# Reshaping a minibinder against a YD repeat-containing protein

The target was a YD repeat-containing protein from Pseudomonadota.

Target sequence: MQLTVSGYWILGMGIRFEVEYRALEAVLVNERVLVTFDWMAFDRNAPAQNFFCYDSSGNLLWRAPGIGMGAVDAYTGVTNETPLWVGNFSGFDCRIDETSGRVLETRFTK

Starting minibinder sequence: MSELVRRFAELVERNGPRAALRAFKRLLDLFADEALAGVEDERERMRVYADLAAAFFRIYDEVRGGNVNVEERLEAIRRHFR

Structure prediction before any mutation:
């Protein structure tokens, strides 16, 4: 379920909290709020690690690691909710464990 | 100015970072279709895509930073990657 991103606010479905960076996308899945931040908020010479998970109250639960692709290693948004797959600018899709944020699998899509 | 470059510039100006990212990734993937035509080896496809993505990533930074000659940058990419 897509949530509304307005400035630094994540809104919708009873969710309402503020985040540190400008978000590109926020998705509600099983009471977890999955946020893809604009990678320009992070070091552009390293993996952005710009995919975060919050609870419904806005407490950070985990931050997904990079996948070893250097500067183009930036998450682009959720591509499938269950199981959780997240796009990456490097041309990979990444299956992420929704409980821990660990990257379980990567798949080159081109 | 090519139609793709014009549409990208307009999307960046009008629609904010999420829409701009989606349009930008779509443009990257369209360029990748051309650059990867006839490239069969998966390792070579991965390398070509990574190089193209890096070039597009720099363009995205320039557009968001307000320092843009997007048409020239995309034309240079097209020539380099065919």
């Amino acid at each position: 379920m897509q949530l509304t991103v307005s400035g630094y606010w994540i809104l919708g479905m009873g969710i309402r909290f503020e985040v540190e960076y400008r978000a590109l996308e926020a998705v509600l899945v099983n009471e977890r709020v999955l946020v893809t931040f604009d990678w320009m908020a992070f070091d552009r010479n390293a993996p952005a690690q710009n995919f975060f998970c919050y609870d419904s109250s806005g407490n950070l639960l985990w931050r997904a690691p990079g996948i070893g692709m250097g500067a183009v290693d930036a998450y682009t948004g959720v591509t499938n909710e269950t199981p959780l797959w997240v796009g990456n600018f490097s041309g990979f899709d990444c299956r992420i464990d929704e409980t821990s944020g660990r990257v379980l699998e990567t798949r080159f899509t081109k | 100015m090519s139609e793709l470059v014009r549409r990208f510039a307009e999307l960046v100006e009008r629609n904010g970072p999420r829409a701009a990212l989606r349009a930008f990734k779509r443009l990257l993937d369209l360029f990748a279709d051309e650059a990867l035509a006839g490239v069969e080896d998966e390792r070579e496809r991965m390398r070509v895509y990574a190089d193209l993505a890096a070039a597009f990533f720099r363009i995205y930074d320039e557009v968001r930073g307000g320092n843009v000659n997007v048409e020239e940058r995309l034309e240079a990419i097209r020539r380099h990657f065919r």

All structures and binding effects described here were predicted by computation, and none was measured.

## Helix 3 and the surface around target Trp39

Trial 1 made the substitutions A53F/R64K in the binder's third helix. Ala53 had rested against target Val72 and Phe89, while Arg64 had formed a salt bridge with target Asp38 and touched Met40. The variant was a far poorer predicted binder, so the starting design remained the baseline. It could not be placed reliably on the target, leaving no contacts to interpret. A phenylalanine may have been too large for alanine's space, or lysine an inadequate stand-in for arginine.

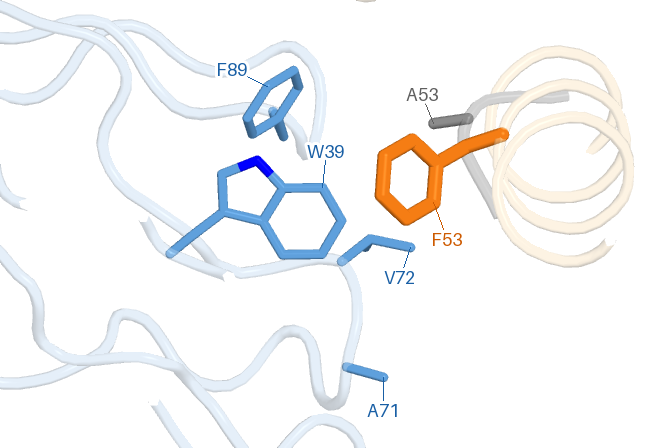
A53F beside target Trp39, Ala71, Val72 and Phe89, with the old side chain gray, the new one orange and target residues blue. The close-ups each come from a single predicted structure, whose polar contacts are dashed; the description keeps to bonds found in a majority of the models.

Trial 2 introduced F56M/F57K. Binder Phe56 had only grazed target Phe89, whereas Phe57 had lain against target Trp39, Val72, Ala74 and Phe89. This gave a far better predicted binder, which became the baseline. Met56 made no lasting contact. Lys57 still lay along target Trp39, Val72 and Phe89, and also reached Ala71, hydrogen bonding to its backbone. Lysine plausibly suited this site because its hydrocarbon stem could cover nonpolar surface while its amine met a backbone carbonyl, although Met56 may also have contributed. The gain came despite the loss of a salt bridge between binder Asp61 and target Arg44.

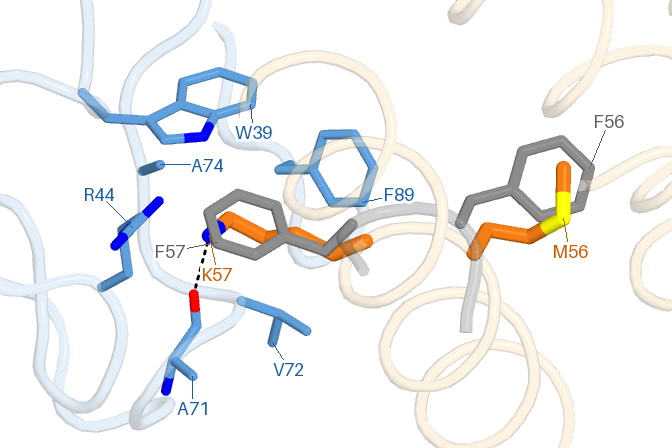
F56M/F57K with target Trp39, Ala71, Val72 and Phe89.

Trial 3 tested P17Q/K57R. Binder Pro17, in helix 2, had touched target Arg22 and Leu24, and Lys57 had held the contacts just described. The result was a much poorer predicted binder. Gln17 hydrogen bonded to target Arg22 but left Leu24. Arg57 kept the bond to target Ala71 and lay against Trp39 and Arg44, giving up Val72 and Phe89. The backbone bond was apparently not enough when nonpolar contact was lost at both positions.

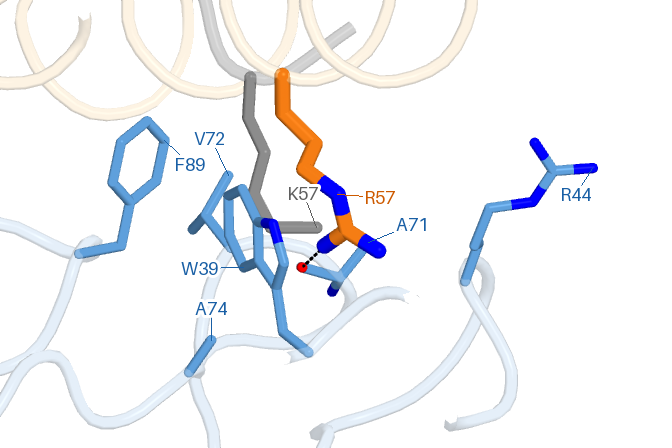
K57R among target Trp39, Arg44, Ala71, Val72 and Phe89.

Trial 4, K57S/D61S, shortened the same lysine along with binder Asp61, which had hydrogen bonded to target Trp39 and touched Met40 and Arg44. It was a poorer predicted binder than the baseline. Ser61 found a hydrogen bond to target Arg44, but Ser57 touched only target Trp39. Serine was probably too short to span the surface that lysine had covered.

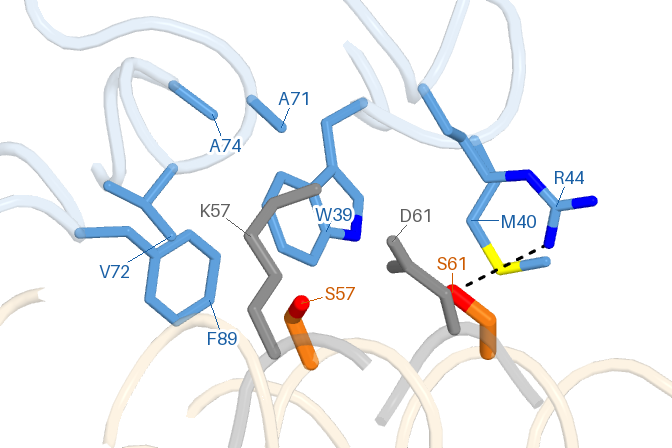
K57S/D61S with target Trp39, Met40, Arg44, Ala71 and Val72.

## The target strands bearing Leu24, Phe89 and Phe108

Trial 5 combined L21I/E42M. Binder Leu21 had leaned on target Trp39, and Glu42 had brushed target Phe108. The pair made a poorer predicted binder. Ile21 kept target Trp39 and added Leu24, and Met42 settled against target Phe108, while binder Pro17 lost target Arg22. These mostly added contacts did not explain the decline.

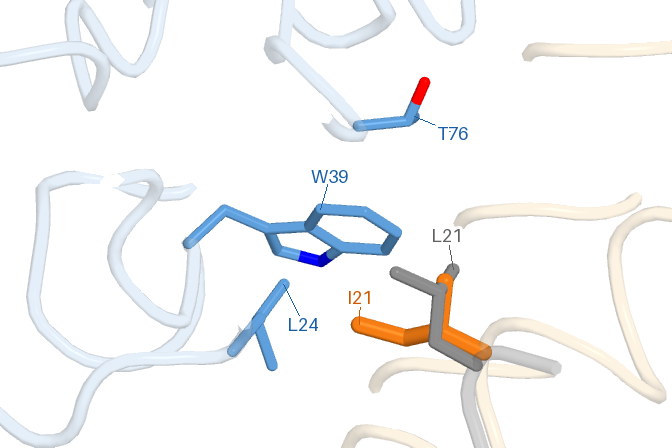
L21I near target Leu24, Trp39 and Thr76.

In trial 6, the substitutions were R45W/A54L. Binder Arg45 had hydrogen bonded to the backbone of target Lys110, and Ala54 had scarcely reached target Val72. A far poorer predicted binder resulted. Trp45 lay against target Phe108 and Lys110 without that bond, Leu54 met target Ala71 and Val72, and binder Asp29 lost its salt bridge to target Lys110. Extra nonpolar contact seemingly could not replace the original polar arrangement, even though binder Lys25 picked up a bond to the same backbone.

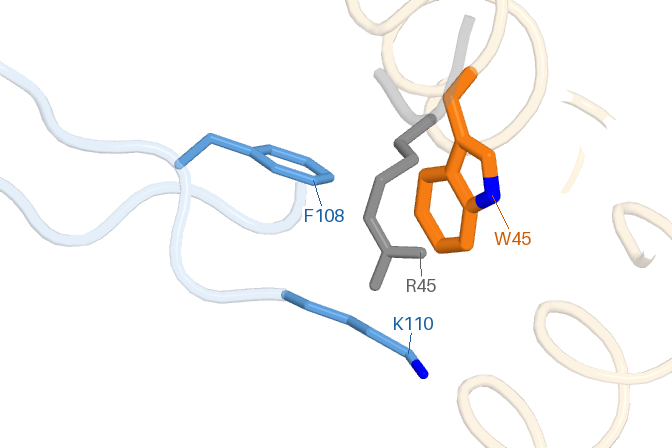
R45W beside target Phe108 and Lys110.

Trial 7 made P17A/Y49L. Binder Pro17 had touched target Arg22 and Leu24, and Tyr49 had stretched across target Ser90, Gly91, Phe108 and Lys110. This variant was a much poorer predicted binder. Ala17 made only glancing contact, and Leu49 retained target Phe108 and Lys110 but lost Ser90 and Gly91. A flat ring can lie close over a glycine, and branched leucine probably fitted less well, though the missing proline could also have mattered.

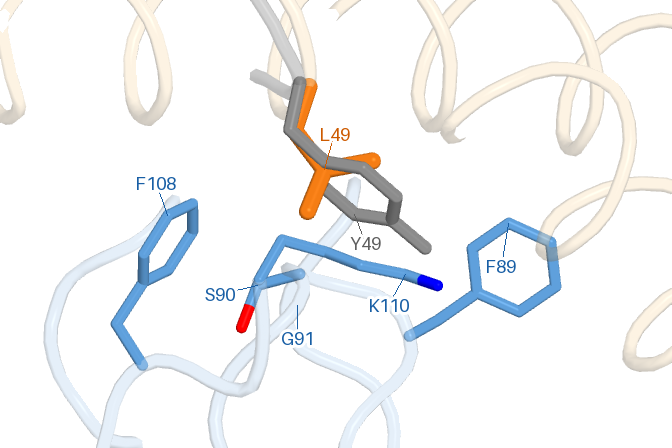
Y49L with target Ser90, Gly91, Phe108 and Lys110.

Trial 8 introduced L28F/A54T, where binder Leu28 had rested on target Phe89 and Ala54 had sat at the edge of target Val72. The design was a poorer predicted binder. Both new residues kept much the same contacts, and binder Pro17 lost target Arg22, so the interface offered little explanation. One possibility is that threonine, which branches close to the backbone, suited the helix less well than alanine.

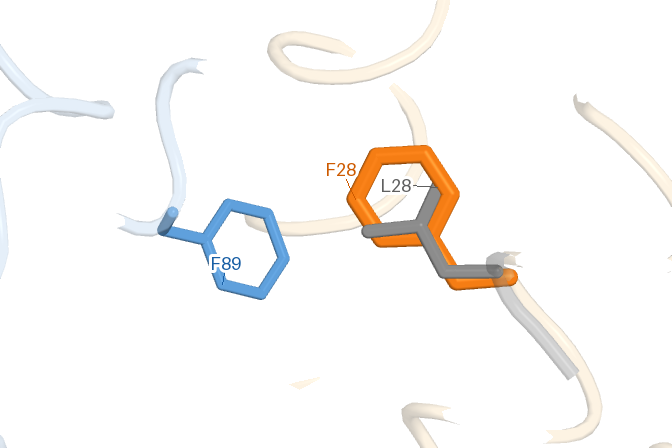
L28F next to target Phe89.

Trial 9 paired Y49E/K57R. Binder Tyr49 had covered the target patch around Gly91 and Phe108, and Lys57 the patch around Trp39 and Ala71. The outcome was a far poorer predicted binder, with no dependable bound arrangement. Contacts therefore could not explain it, but placing a charge where an aromatic ring had lain was a plausible cost. Both trials containing Arg57 had now fared badly, though neither isolated it.

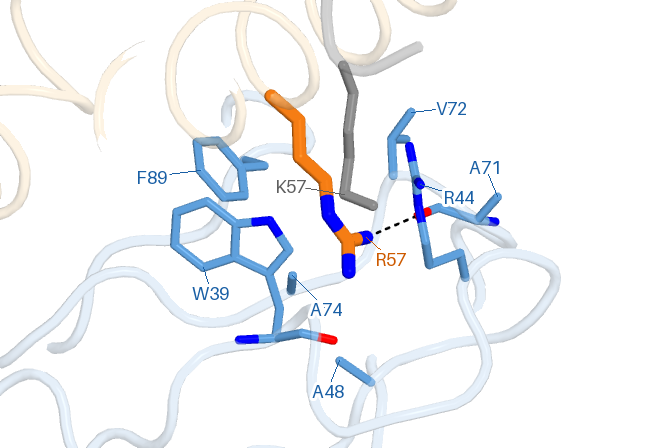
K57R with target Trp39, Arg44, Ala71, Val72 and Phe89.

Trial 10 tested E42A/R45L, replacing binder Glu42, at the fringe of target Phe108, and Arg45, bonded to the backbone of target Lys110. It produced a much poorer predicted binder. Ala42 had no persistent contact, and Leu45 merely skimmed target Phe108. As in trial 6, the lost backbone bond was a likely cause, and a new salt bridge from binder Asp33 to target Lys110 did not rescue the design.

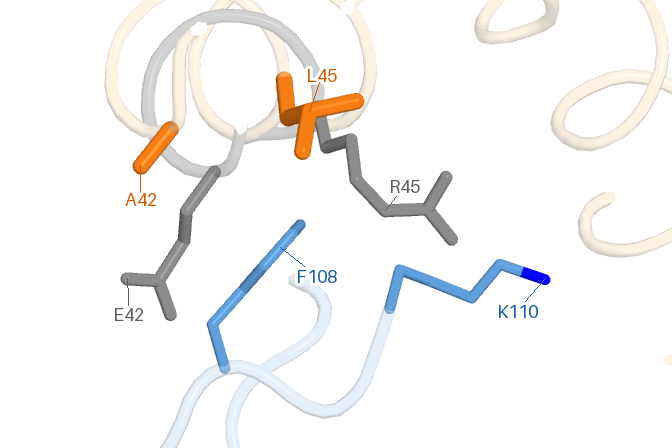
E42A/R45L near target Phe108 and Lys110.

## The charged edges of the interface

Trial 11 made R18K/G65E. In the baseline, binder Arg18 had hydrogen bonded to the backbone of target Leu24, and Gly65 had hardly touched target Met40. The variant was a better predicted binder, and both substitutions were carried forward. Lys18 lay against target Leu24 and Glu25, forming a salt bridge with the latter. Glu65 rested on target Met40 and paired with Arg44. Each new side chain thus met an opposite charge, a likely source of the gain, although this trial could not separate their shares.

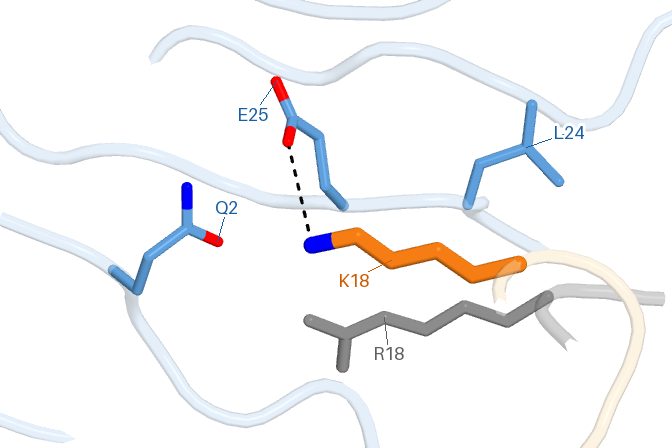
R18K beside target Gln2, Leu24 and Glu25.

Trial 12, K18R/R45F, reverted the binder lysine beside target Leu24 and Glu25 and replaced the arginine bonded to target Lys110. Against the new baseline, it was a far poorer predicted binder. Arg18 preserved the salt bridge with target Glu25. Phe45 touched target Phe108 and Lys110 but offered no hydrogen bond, and binder Asp29 lost its salt bridge. Because Arg18 had served in earlier baselines, position 45 was the likelier cause, consistent with the tryptophan and leuccine variants there.

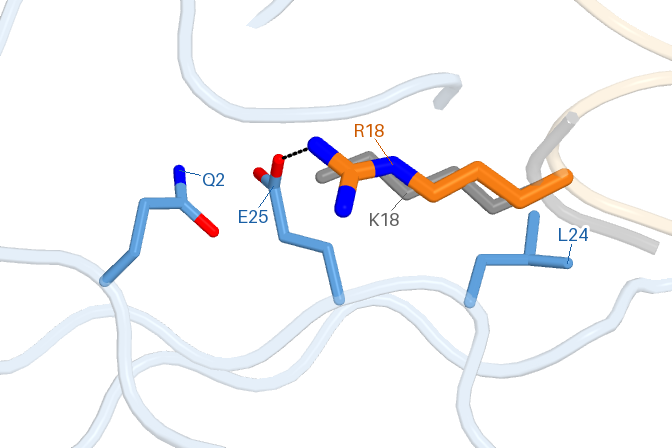
K18R beside target Gln2, Leu24 and Glu25.

Trial 13 introduced K18P/R64L. Binder Lys18 had paired with target Glu25, and Arg64 had paired with target Asp38 while touching Met40. A much poorer predicted binder emerged. Pro18 touched target Arg22 instead, Leu64 kept only target Met40, and binder Lys57 lost its bond to target Ala71. Removing both charge pairs, perhaps with some distortion from consecutive prolines, appeared to disturb the interface well beyond the substituted sites.

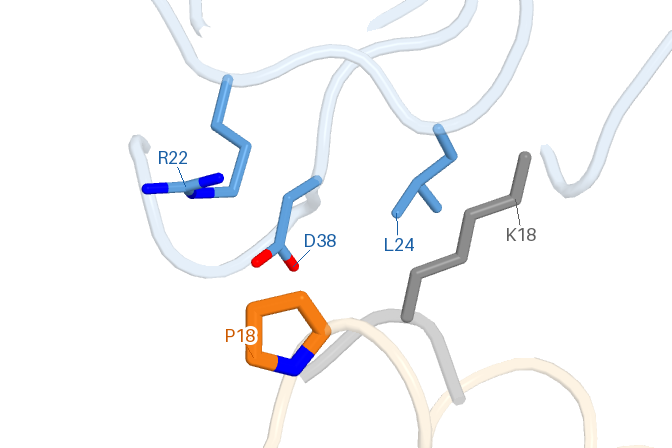
K18P near target Arg22, Leu24 and Asp38, with the old binder laid onto the new pose.

Trial 14 combined L28F/D29A. Binder Leu28 had contacted target Phe89, and Asp29 had formed a salt bridge with target Lys110. The result was a comparable predicted binder, and the baseline stayed. Phe28 remained on target Phe89, while Ala29 had no stable partner. The Asp29 bridge therefore looked dispensable, unless phenylalanine offset its loss. This also pointed to Thr54 as the more probable liability in trial 8.

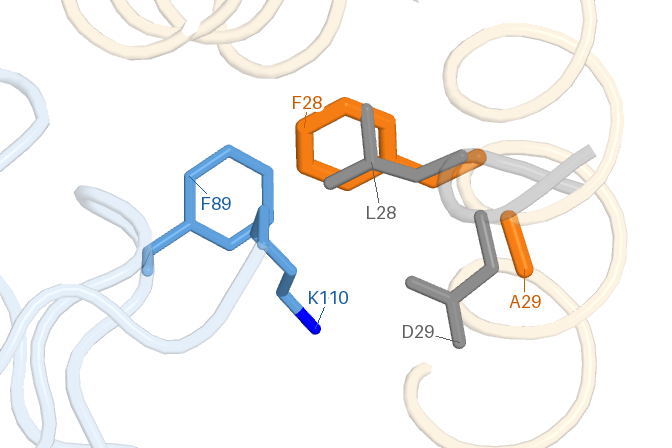
L28F/D29A with target Phe89 and Lys110.

## The loop before helix 2 and the later turns of helix 3

Trial 15 made G16D/V63A. Neither binder Gly16, in the loop, nor Val63, in helix 3, had held a steady contact with the target. This was a better predicted binder and became the baseline. The new residues also stayed clear of the target, but binder Asn15 gained hydrogen bonds to target Arg22, and binder Pro17 regained contact with that arginine. Aspartate often caps the start of a helix, and alanine favors helices more than valine does, so either may have helped indirectly by steadying the binder's shape.

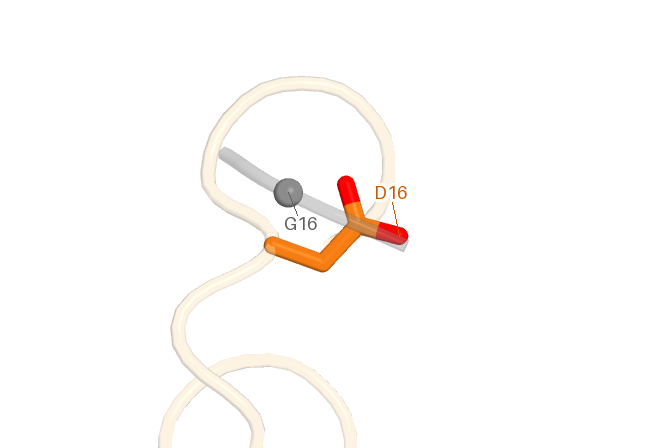
G16D in the binder loop, with no target residue close enough to be drawn.

Trial 16 tested R64V/E65F. Binder Arg64 and Glu65 had both touched target Met40 while pairing with target Asp38 and Arg44, respectively. Arg64 had also sat near the like charge of target Arg22. The substitutions yielded a far poorer predicted binder. Both new residues still touched target Met40, and Phe65 lay against target Arg44, but the salt bridges were gone. This patch seemed to need complementary charges as well as nonpolar cover.

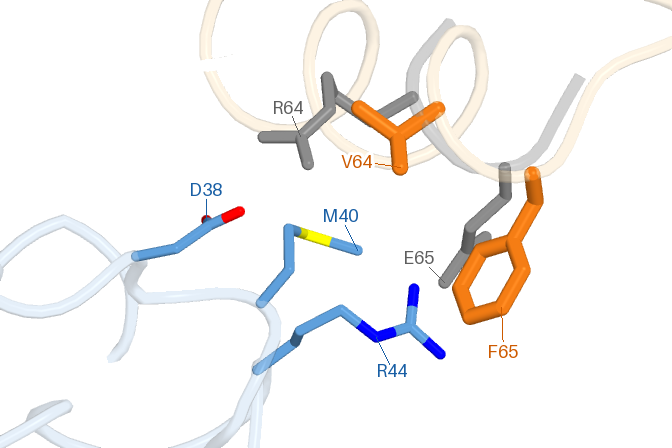
R64V/E65F with target Asp38, Met40 and Arg44.

In trial 17, the substitutions were K18L/A53S. In this baseline, binder Lys18 had only brushed target Gln2 and Leu24, and Ala53 had rested on target Phe89. The variant was about as good a predicted binder, and it was not adopted. Leu18 grazed target Leu24, and Ser53 kept target Phe89. Position 18 apparently did not need a charge in this setting, while the contrast with trial 1 suggested that small size mattered at position 53.

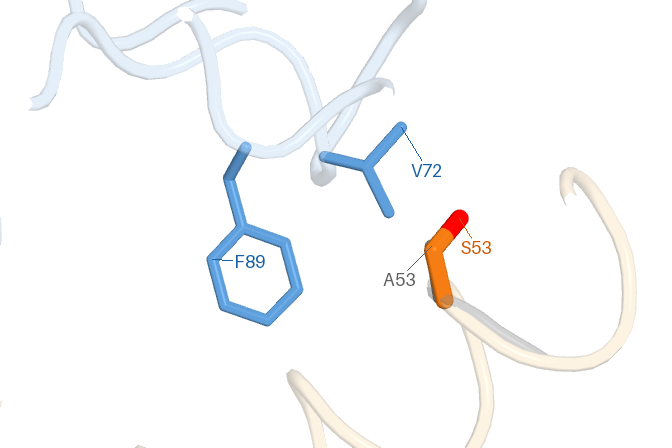
A53S beside target Val72 and Phe89.

Trial 18 introduced Y60D/E65I. Binder Tyr60 had lain against target Trp39, and Glu65 had engaged target Met40 and Arg44. It proved a much poorer predicted binder. Asp60 scarcely reached target Trp39, Ile65 only skimmed target Arg44, and binder Lys57 slipped off target Val72. Losing the aromatic contact, the charge pair or both probably accounted for the drop.

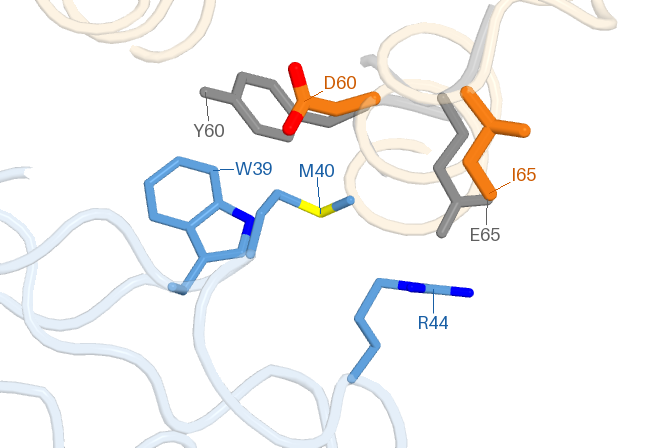
Y60D/E65I with target Trp39, Met40 and Arg44.

Trial 19 paired N15E/D61F. Binder Asn15 had hydrogen bonded to target Arg22, and Asp61 had bonded to target Trp39 while touching Met40 and Arg44. The design was neither a clearly better nor a clearly poorer predicted binder, so the baseline stood. Glu15 made no lasting contact, and Phe61 lay against target Trp39, Met40 and Arg44. Either the lost hydrogen bonds had contributed little, or the new ring made up for them.

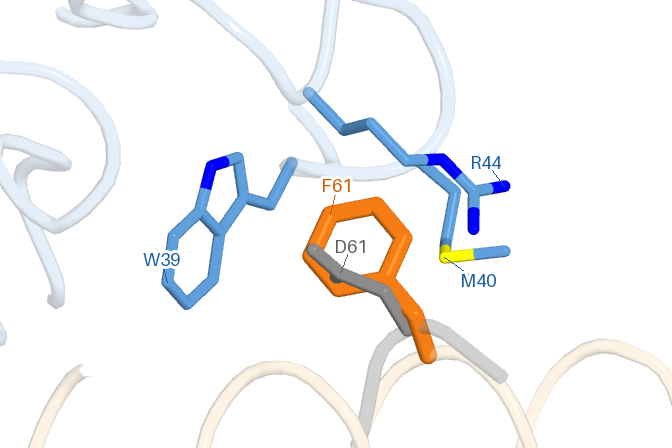
D61F among target Trp39, Met40 and Arg44.

## The interface as a whole

The best design came from trial 15 and carried G16D/R18K/F56M/F57K/V63A/G65E. It was a far better predicted binder than the starting design, with a confidently modelled interface.

Final sequence: MSELVRRFAELVERNDPKAALRAFKRLLDLFADEALAGVEDERERMRVYADLAAAMKRIYDEAREGNVNVEERLEAIRRHFR

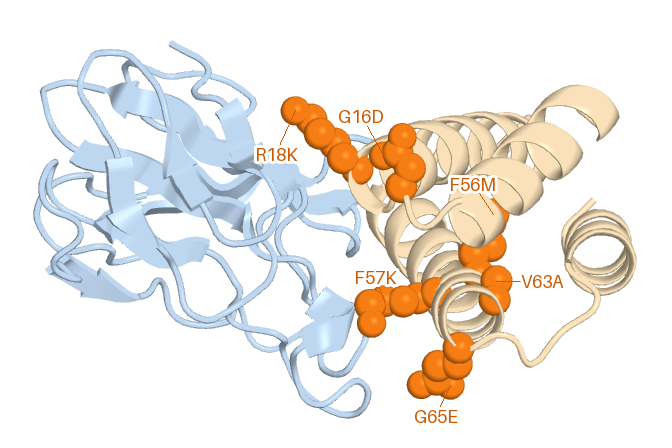
The final complex, with the target pale blue, the binder pale orange and side chains that differ from the start shown as orange spheres.

Because substitutions came in pairs, preferences at single positions remain inferences. The predictions favored an interface carried mainly by binder helix 3. At its center, Lys57 combined a long nonpolar stem over target Trp39, Val72 and Phe89 with a hydrogen bond to the Ala71 backbone. Aromatic rings were favored at binder position 49, over target Gly91 and Phe108, and at position 60, against target Trp39. Toward the ends, the favored residues were charged: Arg45 for the backbone of target Lys110, Arg64 for target Asp38, and Glu65 for target Arg44. Binder Pro17, Leu21, Phe24, Leu28 and Met46 supplied further nonpolar contact, and Asp16 with Ala63 appeared to help indirectly.

The predictions left some freedom at binder positions 15, 18, 28, 29 and 61, and accepted a small serine at 53. They weighed against hydrophobic replacements at 45, 64 and 65, loss of the rings at 49 and 60, and arginine or serine at 57. Designs that replaced Pro17, put proline at 18, or added bulk at 53 or 54 also fared worse. Overall, the predictions favored close nonpolar cover in the middle of the site, with hydrogen bond donors and complementary charges placed to meet the target's exposed backbone and charged rim.